The site in question poses a mixed chemical problem. Nonpolar side chains from the target's helices and strands lie among glutamates, aspartates and backbone groups, so a binder has to cover greasy surface without stranding a charge or a hydrogen-bonding partner. The target is a YCII-related domain-containing protein from Alphaproteobacteria, and the binder is a nanobody, numbered sequentially along its chain. All structures and binding effects here are predicted by computer, not measured at the bench.

Target sequence: MTWDGVVREKILPLFIVTMTHPDGDGWGQHVAAHVAFLQRLIVAGKIRVSGPAMGLGKRAGFIIMTVADAEEAGSLIEQDPFAIEGLIDDLTILEWTPMFGSLAGNGD

Starting nanobody: QVQLVESGGGSVQAGGSLRLSCAASGSISSFNVMGWFRQAPGKEREGVAALAVVWGGTYYANSVKGRFTVSLDNAKNTVYLQMNSLKPEDTALYYCAASKRLISDKFNPGRYTYWGQGTQVTVSA

Backbone model:
């Protein structure tokens, strides 16, 4: 919440999207198309940040989306080349309200 | 291991309704997608309805849109298929299926790894 007294209108919520990918050749075969998909969503303002996530011995992705609701997030992820090829495991979609820290508030 | 068990099948006159249930022995939240398929004698298994478990999206084959509704009861760990305005051509063995992977082609049975044994639906003219 900013303290300049200005009401910020039309701020979409943020969604944390996480996924893992199965072992094997599929990831390498489709990662270029996946990156192109992410870039299009970044340009469209639907993805704020995306990157690989580490720590479980699996390929994993972490994406912060700016969309209206979980249904829009899910519908966009279904268009991912990884989704089309059956390469998305352990999908989660969580609405996120950053309250504390440098990413919190209305970062205009 | 998760097992899927369908129930609620039976015989009904055209225009009637049935509600199918798919109970899971493990947590349904471990799946990304659940689907309903059907197979009439001499025909290939075809997708009928699907549910994206993570966000609640529902998907329907054109032949059943407006007549069938898929839903999830998390507390009962059960997916339902409400079938209204039934027609003789809906007669089939109905299967519940699930995948731990996100599936863009929800009506491709080859994408699903968990299957029930099926429940018969018979619709008389």
């Amino acid at each position: 919440m900013t303290w300049d007294g200005v009401v910020r209108e039309k701020i979409l919520p943020l969604f944390i999207v996480t996924m893992t990918h199965p072992d094997g050749d599929g990831w390498g075969q489709h990662v270029a198309a996946h990156v192109a998909f992410l870039q299009r969503l970044i340009v469209a303002g639907k993805i704020r940040v995306s990157g690989p996530a580490m720590g479980l011995g699996k390929r994993a992705g972490f994406i912060i989306m700016t969309v209206a609701d979980a249904e829009e997030a899910g519908s966009l992820i279904e268009q991912d080349p990884f989704a089309i090829e059956g390469l998305i495991d352990d999908l989660t979609i969580l609405e996120w309200t950053p309250m504390f820290g440098s990413l919190a508030g209305n970062g205009d | 291991q998760v097992q899927l068990v369908e129930s609620g099948g039976g015989s009904v006159q055209a225009g009637g309704s049935l509600r199918l249930s798919c109970a899971a022995s493990g947590s349904i939240s471990s799946f990304n997608v659940m689907g309903w398929f059907r197979q009439a004698p001499g025909k290939e298994r075809e997708g009928v309805a699907a549910l994206a478990v993570v966000w609640g999206g529902t998907y329907y084959a054109n032949s059943v849109k407006g007549r069938f509704t898929v839903s999830l009861d998390n507390a009962k760990n059960t997916v339902y298929l409400q079938m209204n305005s039934l027609k003789p051509e809906d007669t089939a063995l109905y299967y519940c299926a699930a995948s731990k992977r996100l599936i863009s082609d929800k009506f491709n049975p080859g994408r699903y790894t968990y299957w029930g044994q099926g429940t018969q639906v018979t619709v008389s003219a």

At the start, the binder's CDR2 loop lays V54 on target strand residues L91, T92 and I93, with W55 spanning helix and strand and Y59 hydrogen-bonding to target E78. In CDR3, L102 sits among target I77, E78, A83, I88 and L91. Binder R101 forms a salt bridge with target D89, and K106 with target E78, while S104 and R111 hydrogen-bond to the target's backbone. Each candidate is made from, and compared with, the best design so far, called the baseline. Replacements are always in the binder.

With N32S, W55V and S104K, the predicted affinity for the target falls sharply. The candidate has no reliable placement, so only the old contacts can guide us. W55 covers target A70, E71, G74, E78, L91 and I93, a span that valine can hardly match, and lysine may crowd the spot where S104 meets the target's backbone. N32 only grazes the target. The blame cannot be divided.

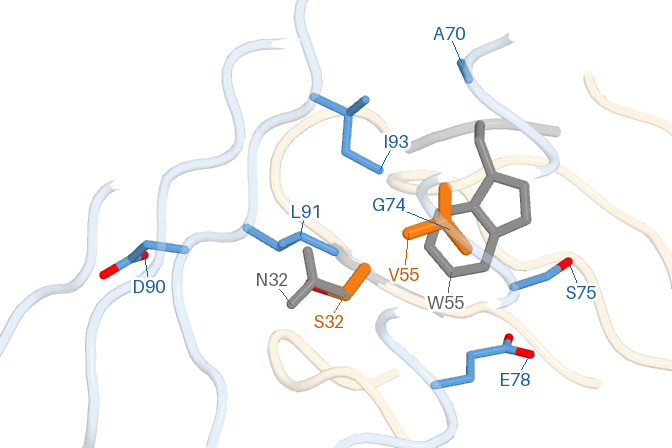
W55V and N32S laid onto the earlier pose near target A70, G74 and L91, with old side chains gray, new ones orange and target residues blue. Dashes in these pictures mark polar contacts in a single prediction; the text follows the consensus of the predictions, so the two can differ.

Bearing N32R and W55F, the binder is predicted to bind less strongly. R32 gains contact with target D90 and a hydrogen bond to the backbone of target L91. F55 keeps most of the tryptophan's footprint but loses L91, and binder Y59 stops packing against target E78. The smaller ring may cost more than the arginine earns, though neither is tested alone.

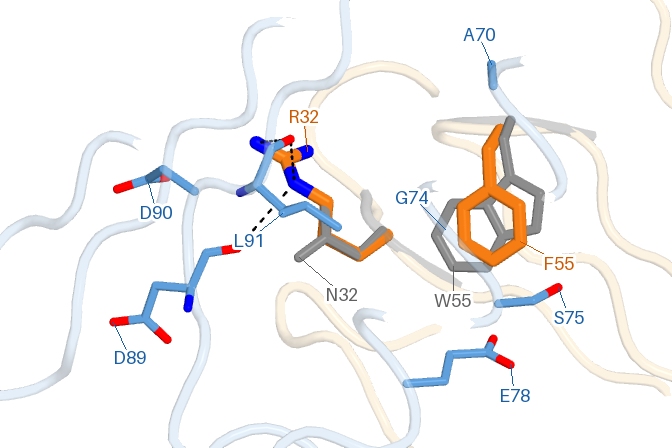
W55F and N32R beside target G74, D90 and L91.

Consider A52R with I103V. Relative to the baseline, the predicted affinity is raised. Alanine has no lasting contact, whereas R52 lies against target E78 and forms a salt bridge with it, as binder Y59 lets go of that glutamate. V103 only brushes target A83 and G86, and binder S104 gains a backbone hydrogen bond with A83. The new charge pair is the likeliest explanation, and both replacements enter the baseline.

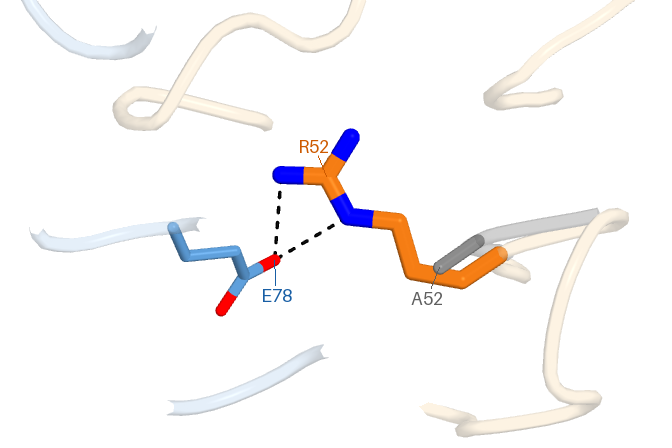
A52R next to target E78.

The pairing of M34L and S104A seems, in the prediction, to hurt binding. Position 34 stays off the target either way. A104 rests on target A83 and I84 but lacks the serine's hydrogen bonds to the backbone of E78, A83 and I84. Those losses could matter, but so could an internal effect of L34. The baseline stands.

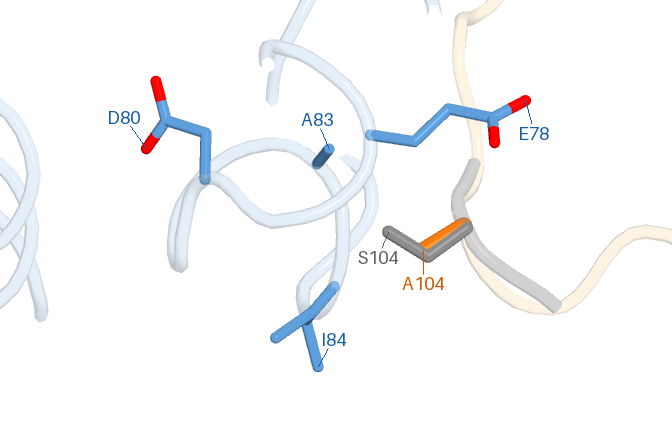
S104A among target E78, A83 and I84.

With V54Y and R101F, the computed affinity drops steeply, and no dependable bound structure emerges. In the baseline, V54 touches target I93, while R101 lies against target P22 and pairs with D89. Phenylalanine cannot form that salt bridge, and tyrosine may be too bulky for the valine's place.

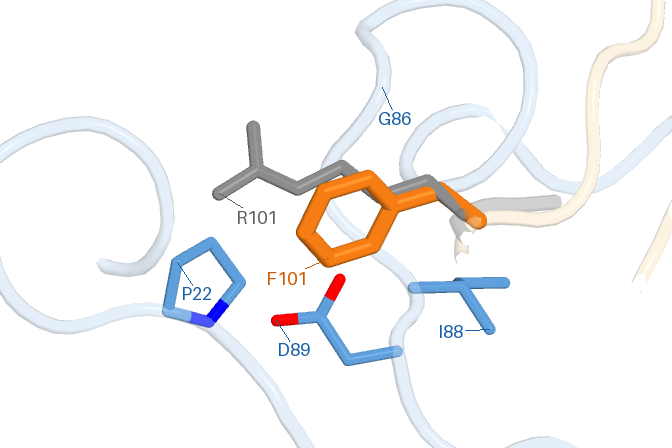
R101F laid onto the earlier pose, near target P22, I88 and D89.

Carrying R101H, L102Y and R111H, the binder is expected to bind far less strongly. Its position on the target is uncertain. Histidine is shorter than arginine and mostly neutral, so it is a doubtful substitute for R101 at target D89 or R111 at the backbone of target I84. The leucine's nonpolar contacts are altered at the same time, so this result cannot judge the tyrosine separately.

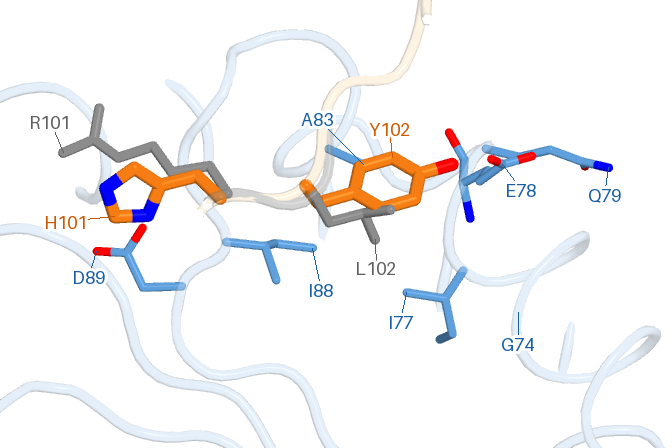
L102Y and R101H laid onto the earlier pose, near target I77, I88 and D89.

Consider V54D with V103T. The predicted affinity is greatly lowered, and the model cannot settle on a complex. Aspartate would put a charge where valine meets target I93, and burying a charge against hydrocarbon is costly. That seems a likelier cause than the similarly sized threonine at 103, where valine only skims the target.

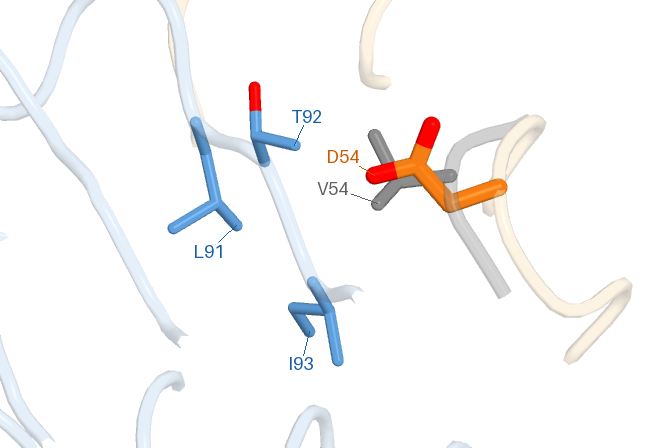
V54D by target L91, T92 and I93.

Together, F31L, S99Q and S104A seem to help predicted binding. Positions 31 and 99 make no persistent target contact before or after. A104 gives up the serine's hydrogen bonds to the backbone of target E78 and I84, but keeps the backbone bond with A83 and the packing on I84. These contacts do not explain the gain. Since S104A also appears in a weaker candidate, its companions evidently matter. All three are carried forward.

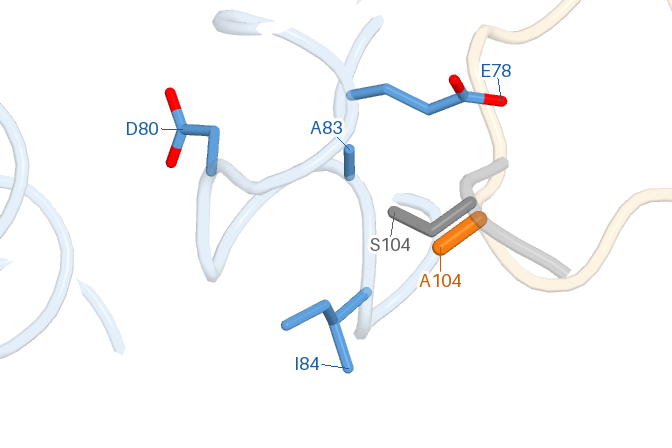
S104A beside target E78, A83 and I84.

With V33T, V53T and L102Y, the modelled affinity rises. Neither threonine holds a contact with the target. Y102 keeps the leucine's packing on target I77, I88 and L91 and its backbone bond with I88, trades A83 for E78, and adds a hydrogen bond to the backbone of G74. Elsewhere, binder N32 now bonds to the backbone of target D89, and Y59 to target E71. The ring appears to suit this hollow, which points to the histidines in its earlier appearance, although the credit here is shared. This becomes the baseline.

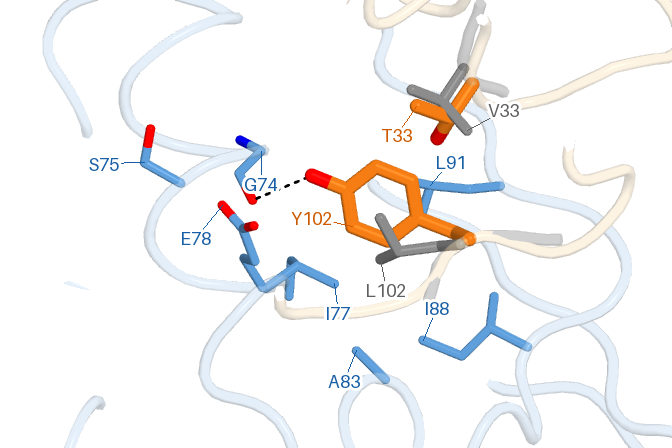
L102Y and V33T, shown with target G74, I77, I88 and L91.

Bearing R52S, V54A and V103I, the binder is predicted to bind much more weakly. Serine loses the salt bridge to target E78, and alanine keeps only L91 of the valine's strand contacts. I103 makes no lasting contact, and binder Y102 loses target G74 and I77. Binder Y59 returns to E78, but apparently cannot make up for these losses.

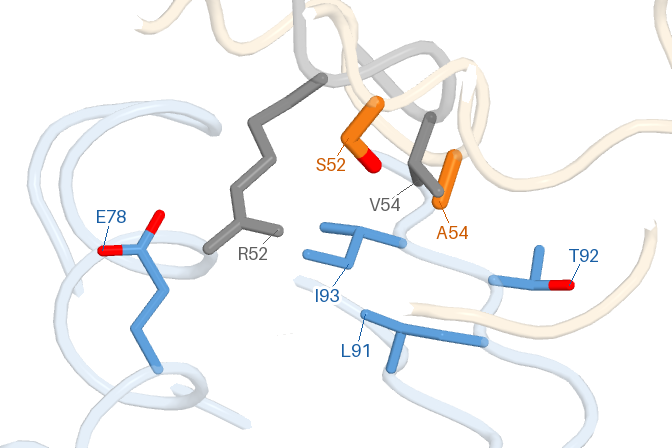
V54A and R52S near target E78, L91, T92 and I93.

Consider N32S, V103K and K106L. Against the baseline, the computed affinity is much lower. None of the new side chains holds on to the target. The hydrogen bond from N32 to the backbone of target D89 disappears, as does the salt bridge from K106 to target E78, and binder V54 and R101 lose some packing. The damage is too widespread to assign to one replacement.

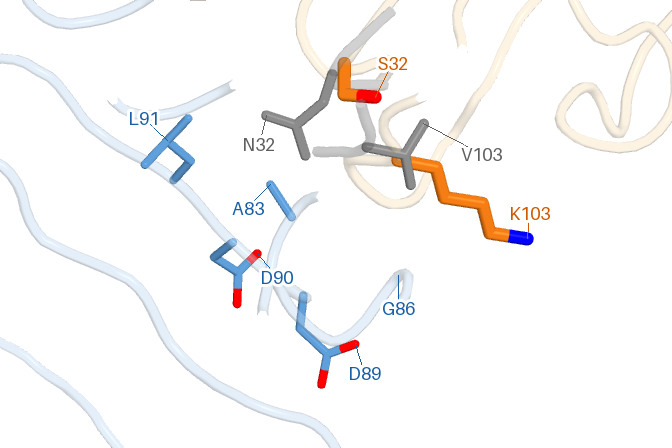
V103K and N32S near target A83, G86 and D89.

The combination of R101M, D105H and R111L seems to hurt predicted binding badly. Methionine still lies against target P22 but offers neither the salt bridge to D89 nor the hydrogen bond to the backbone of G86. L111 loses the bond to the backbone of target I84, and H105 drops a faint contact with target E78. This suggests that the arginines supply polar interactions that hydrophobic bulk cannot replace.

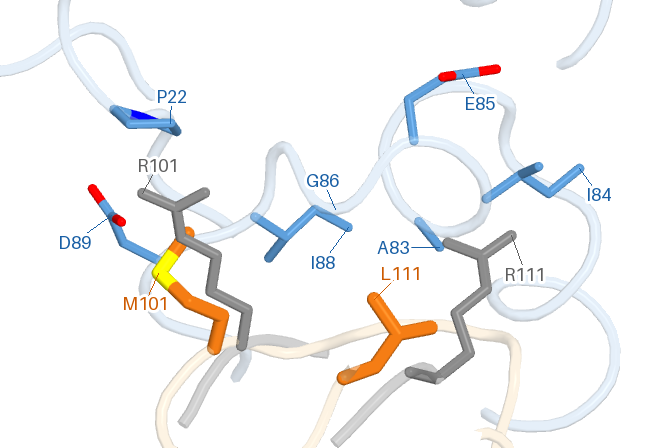
R101M and R111L near target P22, I84, G86 and D89.

With Y59W, Y102R and R111D, the expected affinity falls a long way, and no trustworthy pose is found. Arginine would bring a charge among target I77, I88 and L91, while aspartate cannot donate the hydrogen bond that R111 gives to target I84. Tryptophan also removes the hydroxyl that Y59 offers target E71. Any of these could contribute.

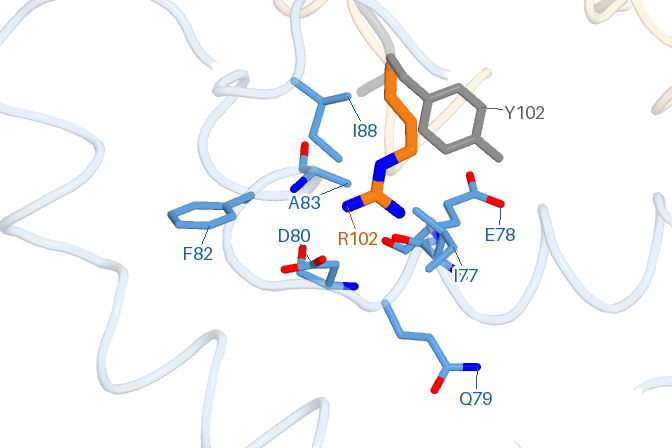
Y102R laid onto the earlier pose, near target I77, E78 and I88.

Given K100Y, Y102K and K106T, the binder is predicted to bind far less strongly. Y100 loses a glancing contact with target D89, and T106 has no salt bridge to target E78. K102 abandons the tyrosine's packing and hydrogen bonds, merely skimming target G86, I88 and D89. The whole binder shifts, and its V54 leaves target L91 and T92. A charge at 102 again looks ill suited to the hollow.

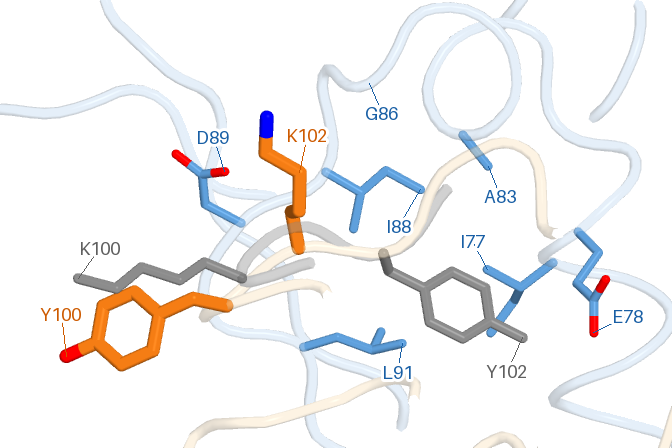
Y102K and K100Y near target I77, I88, D89 and L91.

Consider Y102F, D105N and K106F. The predicted affinity is neither clearly raised nor lowered. F102 loses the hydrogen bond to target G74 but keeps the nonpolar packing and the backbone bond with I88. F106 rests against target E78 in place of a salt bridge, and N105 is clear of the target. Unless the effects offset one another, the tyrosine's hydroxyl and the lysine's charge are dispensable. The baseline is kept.

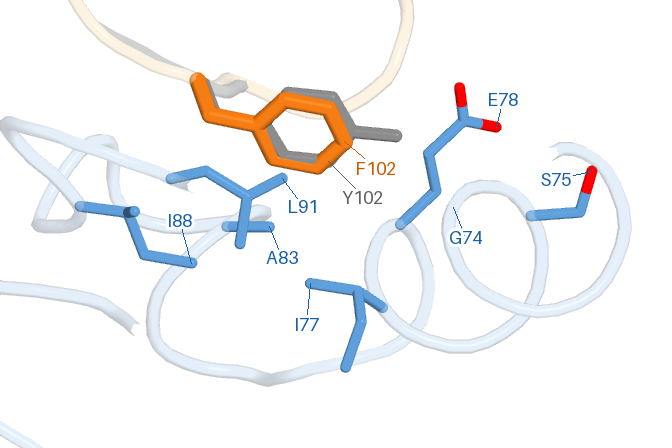
Y102F among target G74, I77, I88 and L91.

The set V54I, R101P and R111Y seems to hurt binding in the model. I54 still covers target L91 and I93, though not T92. P101 only grazes target I88 and D89, without the salt bridge, and Y111 brushes target I84 without a hydrogen bond. Losing the arginines' polar contacts is again a plausible cause.

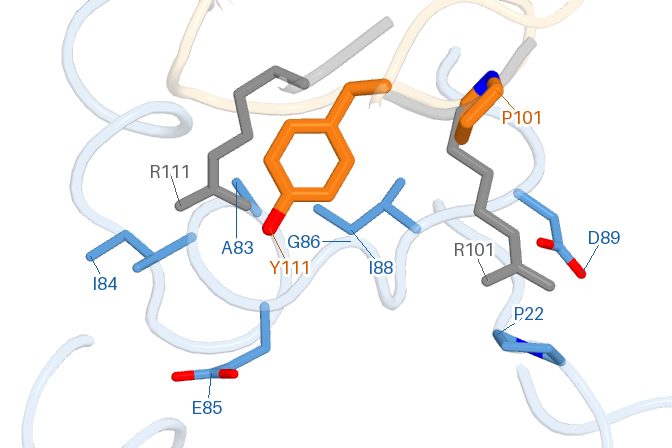
R101P and R111Y near target P22, I84 and D89.

With V54T, V103L and A104N, the predicted affinity falls markedly. Threonine is about the size of valine but more polar, and it scarcely meets target L91 and I93. L103 loses the valine's light contacts. N104 gains a hydrogen bond to the backbone of target E78 but gives up the one with A83, and binder Y102 loses its bond to target G74. Weaker strand packing and a disturbed CDR3 may both count.

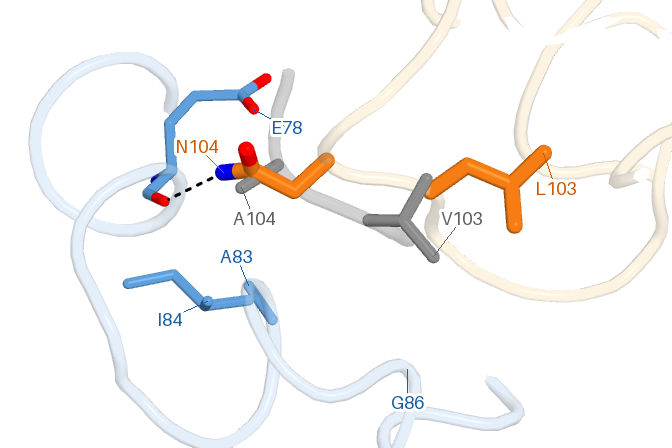
A104N and V103L near target E78, A83, I84 and G86.

The best design overall carries F31L, V33T, A52R, V53T, S99Q, L102Y, I103V and S104A. It is predicted to bind far more strongly than the start, and its interface is modelled with confidence.

Final nanobody: QVQLVESGGGSVQAGGSLRLSCAASGSISSLNTMGWFRQAPGKEREGVAALRTVWGGTYYANSVKGRFTVSLDNAKNTVYLQMNSLKPEDTALYYCAAQKRYVADKFNPGRYTYWGQGTQVTVSA

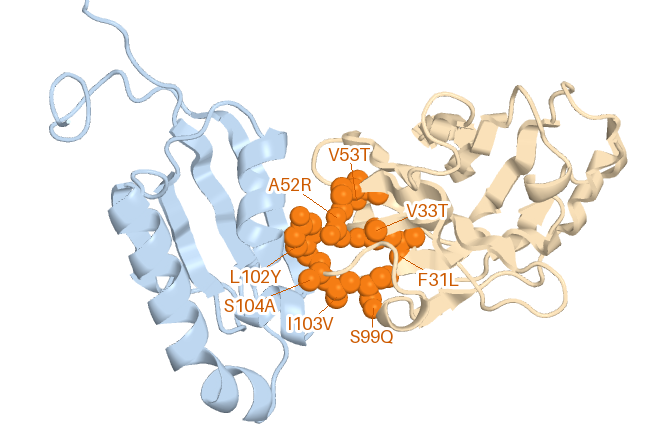
The final complex, with the target pale blue, the binder pale orange and side chains that differ from the start as orange spheres.

For this target, the predictions favor a nonpolar center with polar partners around it, bearing in mind that no replacement is tested alone. At the center, they favor tyrosine or phenylalanine at binder position 102 against target I77, I88 and L91, valine at 54 on the target's strand, and tryptophan at 55 reaching from helix to strand. Around these, they favor arginine at 52 for target E78, at 101 for target D89 and at 111 for the backbone of target I84. Binder N32 and Y59 add hydrogen bonds, small residues suit 103 and 104, and 106 appears to accept lysine or phenylalanine. The things to avoid are a charge at 54 or 102, a polar or very differently sized residue at 54, a smaller side chain at 55, and the loss of those arginines.